Scientist: The target is a Bacteroidota protein containing a stress responsive A/B barrel domain: MIKHIVFFRLLPGLREAGAADLLEEVSYQLGLLPALVPGILNFEICRNIAVDPKAADIVLVSEFTDTDALKAYQIHPAHLAFVEWNRNKCPKMAVADYEF

The starting antibody Fv, numbered sequentially along each chain, is: VH: QVQLVQSGAEVKKPGSSVKVSCKASGYTSTNIGFSWVRQAPGQGLEWIGGIRLSNGRTNYNAKFQGRVTITVDKSTTTAYMELSSLRSEDTAVYFCARGKGGNEPHYLAVWGQGTTVTVSS VL: DIQMTQSPSSLSASVGDRVTITCKASQSIKPILAWYQQKPGKAPKFLIYAASTLQSGVPDRFSGSGSGTDFTLTISSLQPEDFATYFCQQFYKRQWTFGQGTKLEIK

Predicted complex (target, then binder):
């Protein structure tokens, strides 16, 4: 099984007024992916509660059967559309993939 | 492997309230939400509302807004639905259901057995 | 608000028949659409998600298709256990909407 963890952070210019609403919208749009993409075993979206200048804003913890399933997710049109929509909002900051 | 077990049947008088429980067992994420759906005798399915397990955030069908309260006990993975000011047209089977795979429950993949609520004088 | 309209509301068919049930949305939607089977006195059973993806353990005689406003459930060769009521369900702006149901009866 593959664990796929993604850390998202708002672009600096967006951390002012309306940041909370934007993070909720990003979380909502990201959360549609399990409804559109087959093969996702687990898909947890959480707001980071750490108070740190380097903290991410949103954390995704997801699971897949194998690397082929993860690749199919990554190239799926719904995932690509989310990435394009999110590119100028809350892009990924870091990624971790590991077997378990 | 996930199962949803609901509380037993209820008979209620008009104007009273009912509280139905739904306990999840097996592997569950703390971020997977619960939904409540009812079905009057011989009728279709009607969504009542849902709750996200992780943060307790609720979302209700406007038809039930003000009469329904959905809560969750995270320590027992048990959701509750309370419907107040009961009328005869609230007579139905009440189902709890849980979403597929993520903490945004877009589909109702796992269903409880249903709880019959009868509202009569 | 999005309404889901199923047709037909009921239909009679024989074992071995090909059966088609439609679900129409009042406006174009993402294919966040599910199909459920319900037998009398039972909870609904989850059949299809994402308009066309079969849930694990569902026989391959069931299939789903569609996008935009028009969605279809097909049973390619009807079996005795398939006589039930079928519901479509969509999700839009955090609201779950069911179609009114299609009752499939034995002829």
């Amino acid at each position: 099984m593959i664990k796929h963890i993604v850390f998202f952070r708002l672009l600096p210019g967006l951390r002012e007024a309306g940041a909370a609403d934007l993070l909720e919208e990003v979380s909502y749009q990201l959360g549609l992916l399990p409804a559109l993409v087959p093969g996702i075993l687990n898909f947890e979206i959480c707001r980071n509660i750490a108070v740190d200048p380097k903290a991410a804003d949103i954390v995704l913890v997801s699971e897949f059967t194998d690397t082929d399933a993860l690749k199919a997710y990554q190239i799926h049109p719904a995932h690509l559309a989310f990435v394009e929509w999110n590119r100028n909002k809350c892009p990924k900051m870091a990624v971790a993939d590991y077997e378990f | 492997q996930v199962q949803l077990v609901q509380s037993g049947a209820e008979v209620k008088k008009p104007g009273s309230s009912v509280k139905v429980s739904c306990k999840a067992s097996g592997y569950t994420s703390t971020n997977i939400g619960f939904s409540w759906v009812r079905q009057a005798p011989g009728q279709g399915l009607e969504w009542i509302g849902g709750i996200r397990l992780s943060n307790g955030r609720t979302n209700y069908n406007a038809k039930f807004q003000g009469r329904v309260t959905i809560t969750v006990d995270k320590s027992t993975t048990t959701a509750y639905m309370e419907l107040s000011s009961l009328r005869s047209e609230d007579t139905a089977v009440y189902f709890c259901a849980r979403g597929k795979g993520g903490n945004e429950p877009h589909y109702l993949a796992v269903w409880g057995q249903g709880t019959t609520v009868t509202v009569s004088s | 608000d999005i309404q889901m309209t199923q047709s037909p509301s009921s239909l009679s068919a024989s074992v071995g028949d090909r059966v088609t049930i439609t679900c129409k949305a009042s406006q174009s939607i993402k294919p966040i659409l599910a199909w459920y089977q319900q037998k009398p006195g039972k909870a609904p059973k989850f059949l299809i998600y994402a308009a066309s993806t079969l849930q694990s353990g569902v026989p391959d005689r069931f299939s789903g298709s569609g996008s935009g406003t028009d969605f279809t459930l097909t049973i390619s060769s009807l079996q005795p256990e398939d006589f039930a009521t079928y519901f479509c369900q969509q999700f839009y702006k955090r609201q779950w909407t069911f179609g009114q149901g299609t009752k499939l009866e034995i002829k």

Colleague: Each mutation's effect is inferred from a modelled interface, so structures and outcomes alike are computed, not measured.

Scientist: What does light P31I/K93S do in the first trial?

Colleague: Predicted affinity increases, and this becomes the reference. Light I31 rests against target L36 as proline did, and light 93 still only grazes target Y28. The pose shifts, however: heavy Y107 leaves target A35, while heavy R52, N55 and R57 gather around target E24, with R52 forming a salt bridge. The gain may come from that rearrangement, though neither mutation can be credited alone.

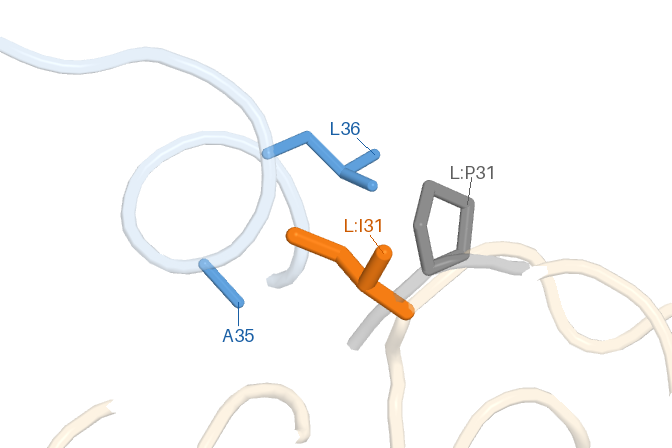
Light P31I beside target A35 and L36, with the old side chain gray, the new one orange and target residues blue. Throughout, dashed lines are the polar contacts of just the one model drawn; the text counts only contacts that most of the models share.

Scientist: How about light I31L/R94S?

Colleague: It ranks lower than the reference. Light R94 forms salt bridges with target D21 and E25 and lies along E24 and Y28. Serine keeps only the Y28 contact, and light L31 scarcely reaches target L36. Removing a positive charge from this acidic stretch of helix is a plausible cost.

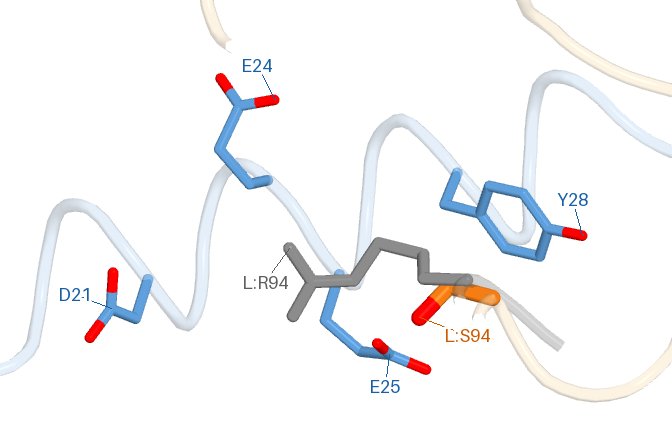
Light R94S with target D21, E24, E25 and Y28.

Scientist: And heavy R52F/N103Y with light Y92K?

Colleague: That combination is expected to reduce affinity. Heavy N103 has no steady contact in the reference, whereas tyrosine reaches target P34, N42 and F43. But target E24 loses both its salt bridge to heavy R52 and its hydrogen bond to heavy N55, which may outweigh the new packing. Light 92 makes only glancing contacts either way.

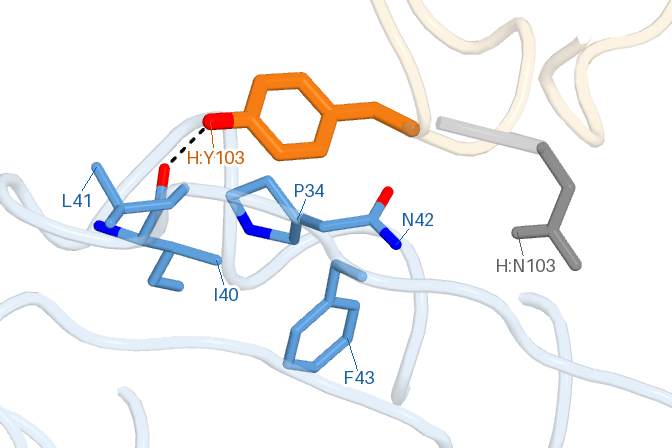
Heavy N103Y near target P34, N42 and F43, with the old binder laid onto the new pose.

Scientist: What happens with heavy N103L and light F91N/S93T?

Colleague: It ranks higher, and all three mutations carry into the new reference. Heavy L103 settles against target P34, N42 and F43, this time with heavy R52 retained. Light N91 gives up phenylalanine's contact with target L32 but keeps the backbone hydrogen bond to target Y28, and light Y92 now meets L32. Light T93 stays peripheral. The added nonpolar packing by leucine probably helps, although this trial doesn't isolate it.

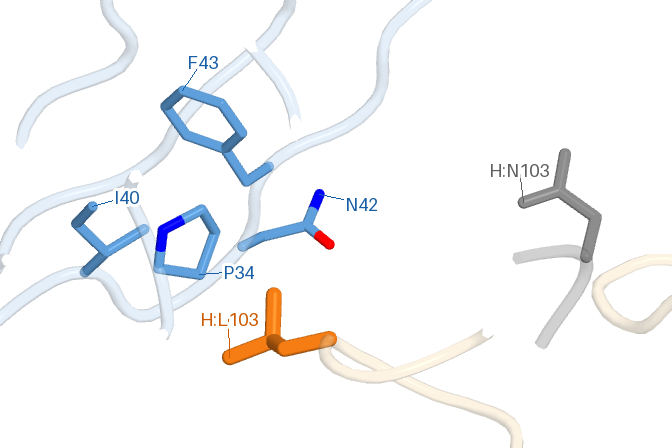
Heavy N103L near target P34, I40, N42 and F43, with the old binder laid onto the new pose.

Scientist: Where does light I31Q/T93I/R94P land?

Colleague: Far below the reference. The model cannot place the binder reliably, so there are no new contacts to interpret. Proline cannot supply light R94's salt bridges and restricts the loop backbone, while light Q31 puts a polar group where isoleucine met target L36. Either could contribute.

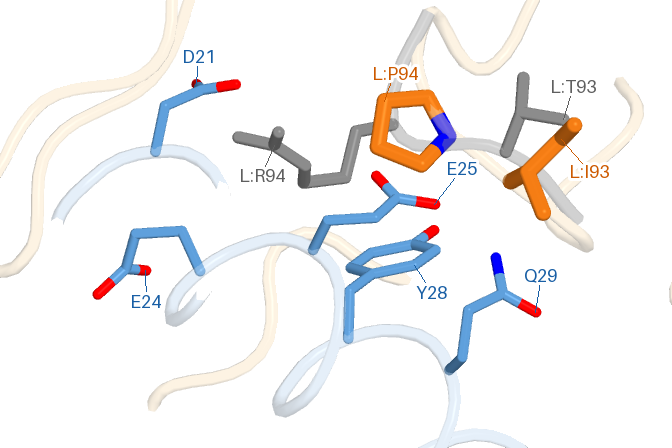
Light T93I/R94P near target D21, E25, Y28 and Q29, with the variant laid onto the earlier design's pose.

Scientist: What about heavy R57Q with light R94K?

Colleague: Predicted affinity decreases sharply. Heavy Q57 still touches target E24 but loses the salt bridge. Light K94 keeps the bridge to target E25, yet loses arginine's bonds to the side chain and backbone of target D21. Arginine's broad guanidinium group can engage several partners at once, so charge alone may not suffice at light 94.

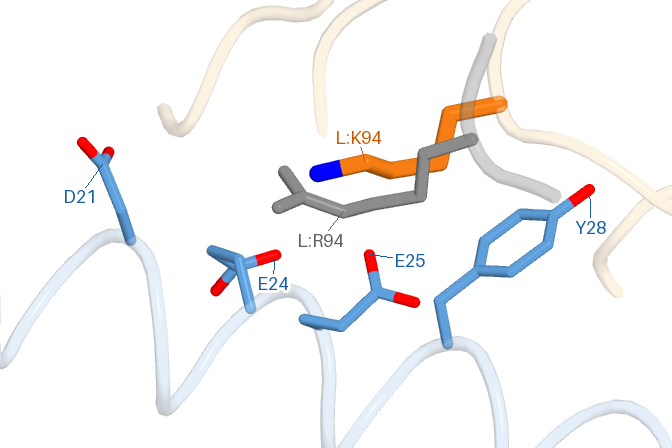
Light R94K with target D21, E24, E25 and Y28.

Scientist: How does heavy R57K with light I31D/T93R fare?

Colleague: It ranks much lower. No dependable pose emerges, even with light R94 intact, so contacts can't explain the result. One possibility is that a charged aspartate at light 31 is poorly suited to the nonpolar target L36.

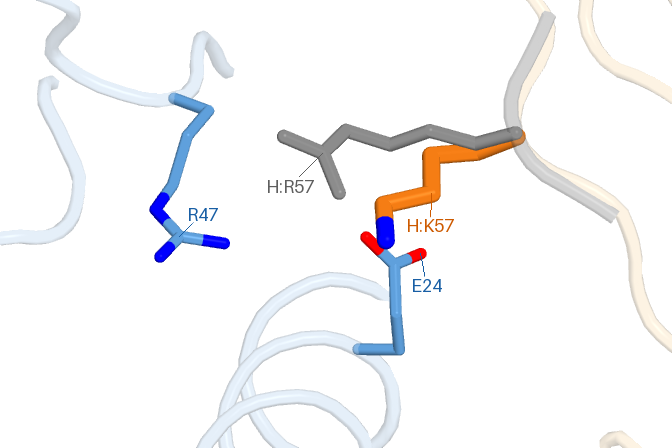
Heavy R57K with target E24 and R47.

Scientist: And heavy L103F with light T93L/R94P?

Colleague: This is expected to reduce affinity greatly. The binder's placement is again uncertain. Light R94P, which removes the arginine bridging target D21 and E25, is a reasonable suspect, so the trial says little about phenylalanine at heavy 103 itself.

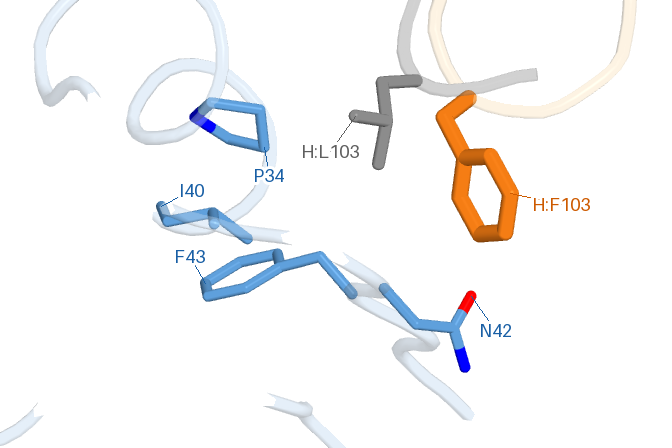
Heavy L103F near target P34, I40, N42 and F43, with the variant laid onto the earlier design's pose.

Scientist: What comes of heavy L103R with light T93L?

Colleague: Predicted affinity decreases. Heavy R103 keeps leucine's contact with target P34 but loses N42 and F43. Light L93 only brushes target Y28, and light Y92 loses a backbone hydrogen bond to target Q29. New hydrogen bonds from heavy N31 and H106 apparently don't compensate. The patch around target F43 may prefer an uncharged side chain.

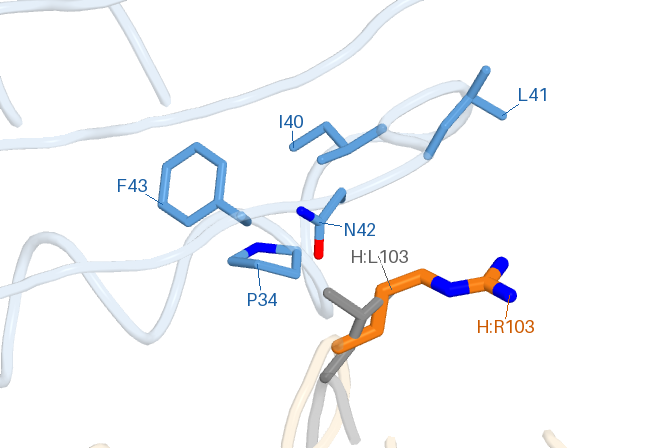
Heavy L103R with target P34, N42 and F43.

Scientist: Suppose heavy R57K is paired with light R94Y?

Colleague: The pair ranks far lower. Its pose is too uncertain to read, but tyrosine cannot replace light R94's ionic bonds to target D21 and E25. The effect of heavy K57 can't be separated from that loss.

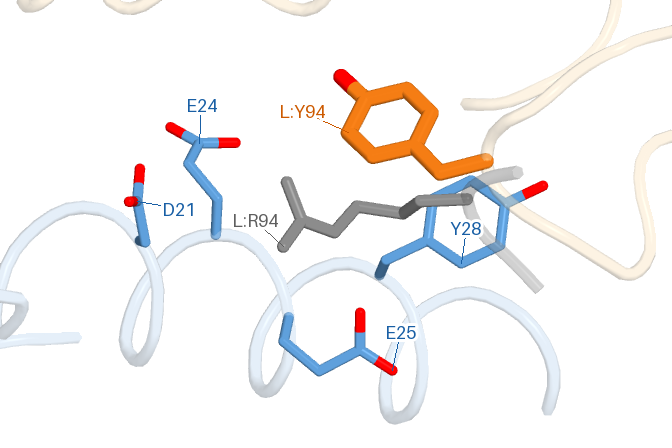
Light R94Y with target D21, E24, E25 and Y28.

Scientist: What does heavy L103G with light R94L give?

Colleague: A large decrease in predicted affinity. Glycine leaves heavy 103 without a side chain to reach target P34, N42 and F43. Light L94 still lies against target E24 and Y28, but the salt bridges to D21 and E25 are gone. Two separate parts of the interface appear to weaken together.

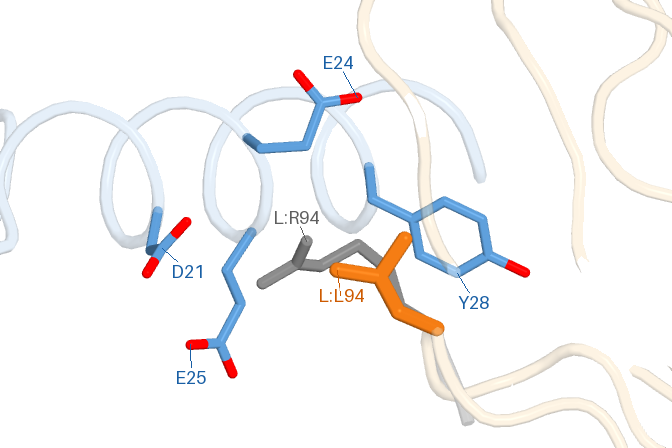
Light R94L with target D21, E24, E25 and Y28.

Scientist: And heavy R57W/L103D with light R94L?

Colleague: That ranks lower, so the reference stands. The binder adopts a different pose, with heavy W57 against target L80 and E84, light L94 against target E84 and W85, and heavy D103 lacking a steady partner. Removing both arginines and the leucine at heavy 103 may leave too little to favor the original site.

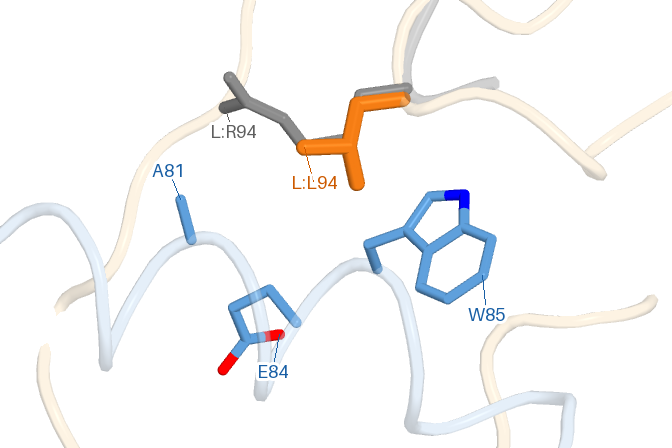
Light R94L near target A81, E84 and W85, with the old binder laid onto the new pose.

Scientist: How about heavy R57H/L103V with light R94T?

Colleague: Affinity is expected to fall steeply. The model settles on no trustworthy arrangement, so any explanation rests on the old contacts. Two arginines that paired with the target's acidic helix are gone, and the shorter valine may not reach as far toward target F43.

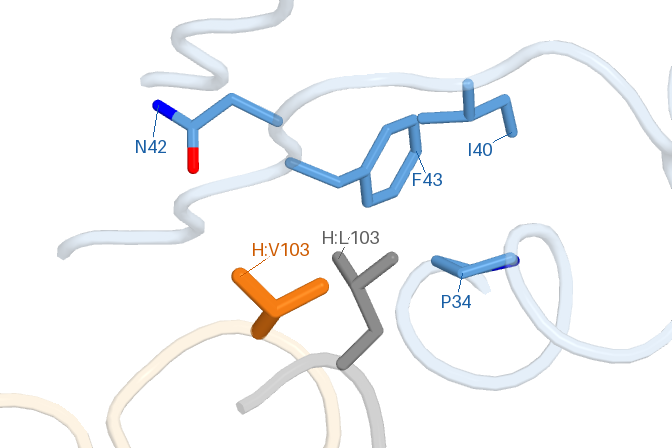
Heavy L103V with target P34, I40, N42 and F43.

Scientist: What happens with heavy R57Y/E104M and light N91M?

Colleague: These are expected to enhance affinity, and the design becomes the reference. Heavy R57 had a salt bridge to target E24 but also sat near the positively charged target R47. Tyrosine removes that likely repulsion, lies across target A20, D21 and E24, and hydrogen bonds to D21. Heavy M104 meets target A35 as glutamate did, perhaps a better match for a methyl group. Light M91 retains the backbone hydrogen bond to target Y28, and light T93 adds another. The clearest contact change is at heavy 57, but the three mutations share the credit.

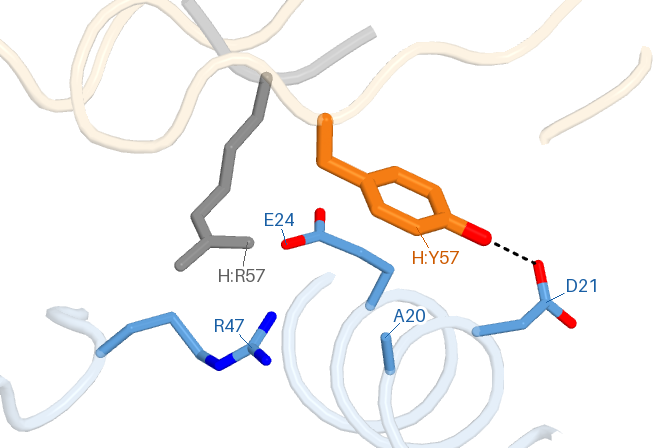
Heavy R57Y with target A20, D21, E24 and R47.

Scientist: Where does heavy Y57K with light I31P/R94Y rank?

Colleague: Much lower than the new reference. Heavy K57 forms a salt bridge with target D21 but loses A20, and light P31 still touches target L36. Light Y94 keeps only the contact with target Y28, giving up the bridges to D21 and E25. A positive charge at heavy 57 seems unable to stand in for light R94.

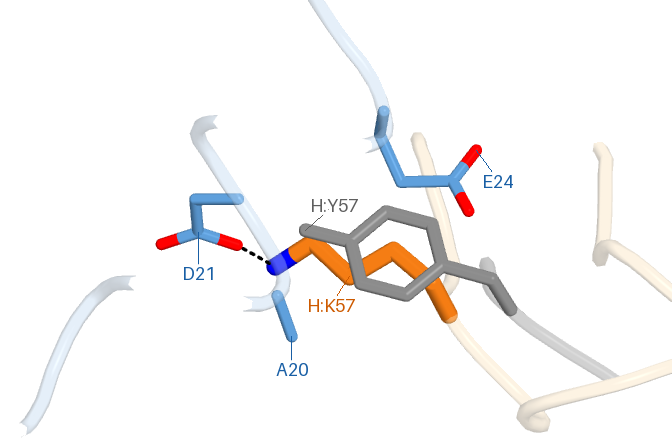
Heavy Y57K with target A20, D21 and E24.

Scientist: And heavy L103F/M104Y with light M91S?

Colleague: Predicted affinity is about the same, and the reference is kept. Heavy F103 holds on to target P34 and N42, trading I40 and F43 for L41. Heavy Y104 still meets target A35, and light S91 preserves the backbone hydrogen bond to target Y28. These positions appear to allow some variety, though opposing effects could be cancelling.

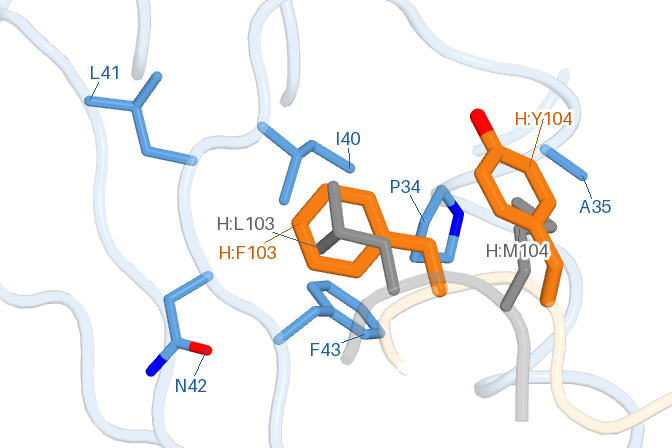
Heavy L103F/M104Y with target P34, A35, I40, L41, N42 and F43.

Scientist: Which design is best overall?

Colleague: The one carrying heavy R57Y/N103L/E104M and light P31I/F91M/K93T, which ranks far above the start: VH: QVQLVQSGAEVKKPGSSVKVSCKASGYTSTNIGFSWVRQAPGQGLEWIGGIRLSNGYTNYNAKFQGRVTITVDKSTTTAYMELSSLRSEDTAVYFCARGKGGLMPHYLAVWGQGTTVTVSS VL: DIQMTQSPSSLSASVGDRVTITCKASQSIKIILAWYQQKPGKAPKFLIYAASTLQSGVPDRFSGSGSGTDFTLTISSLQPEDFATYFCQQMYTRQWTFGQGTKLEIK

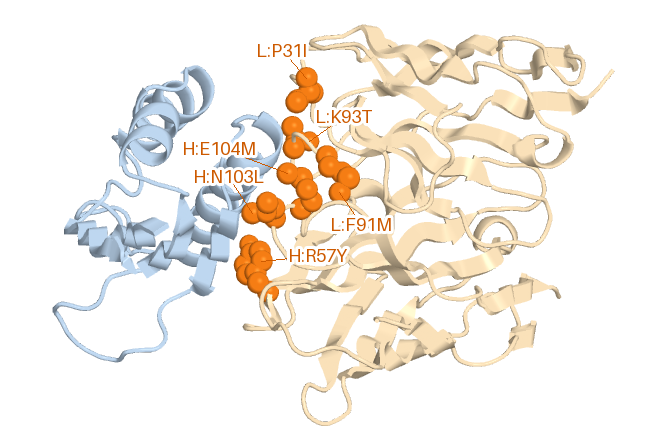
The final complex, with the target pale blue, the binder pale orange and side chains that differ from the start as orange spheres.

Scientist: So what does this target want from a binder?

Colleague: The predictions favor charged and hydrogen-bonding partners for its acidic helix: light R94 for target D21 and E25, and heavy R52 and N55 for target E24. Every trial replacing light R94 ranks lower, even with lysine, although each includes other mutations. At heavy 57, near target R47, the best design uses a neutral tyrosine that both packs and hydrogen bonds.

They also favor nonpolar contacts alongside: leucine or perhaps phenylalanine at heavy 103 against target P34 and the strand around N42, methionine or tyrosine at heavy 104 over target A35, and light I31 and I32 against target L36. Target Y28 is held by heavy H106, light R94 and W96, and the backbone of light 91 and 93, which may explain why light 91 accepts varied side chains.

The predictions argue against removing light R94 or heavy R52, placing glycine or a charge at heavy 103, and putting polar residues at light 31. All of these preferences are inferred from mutations made in combination.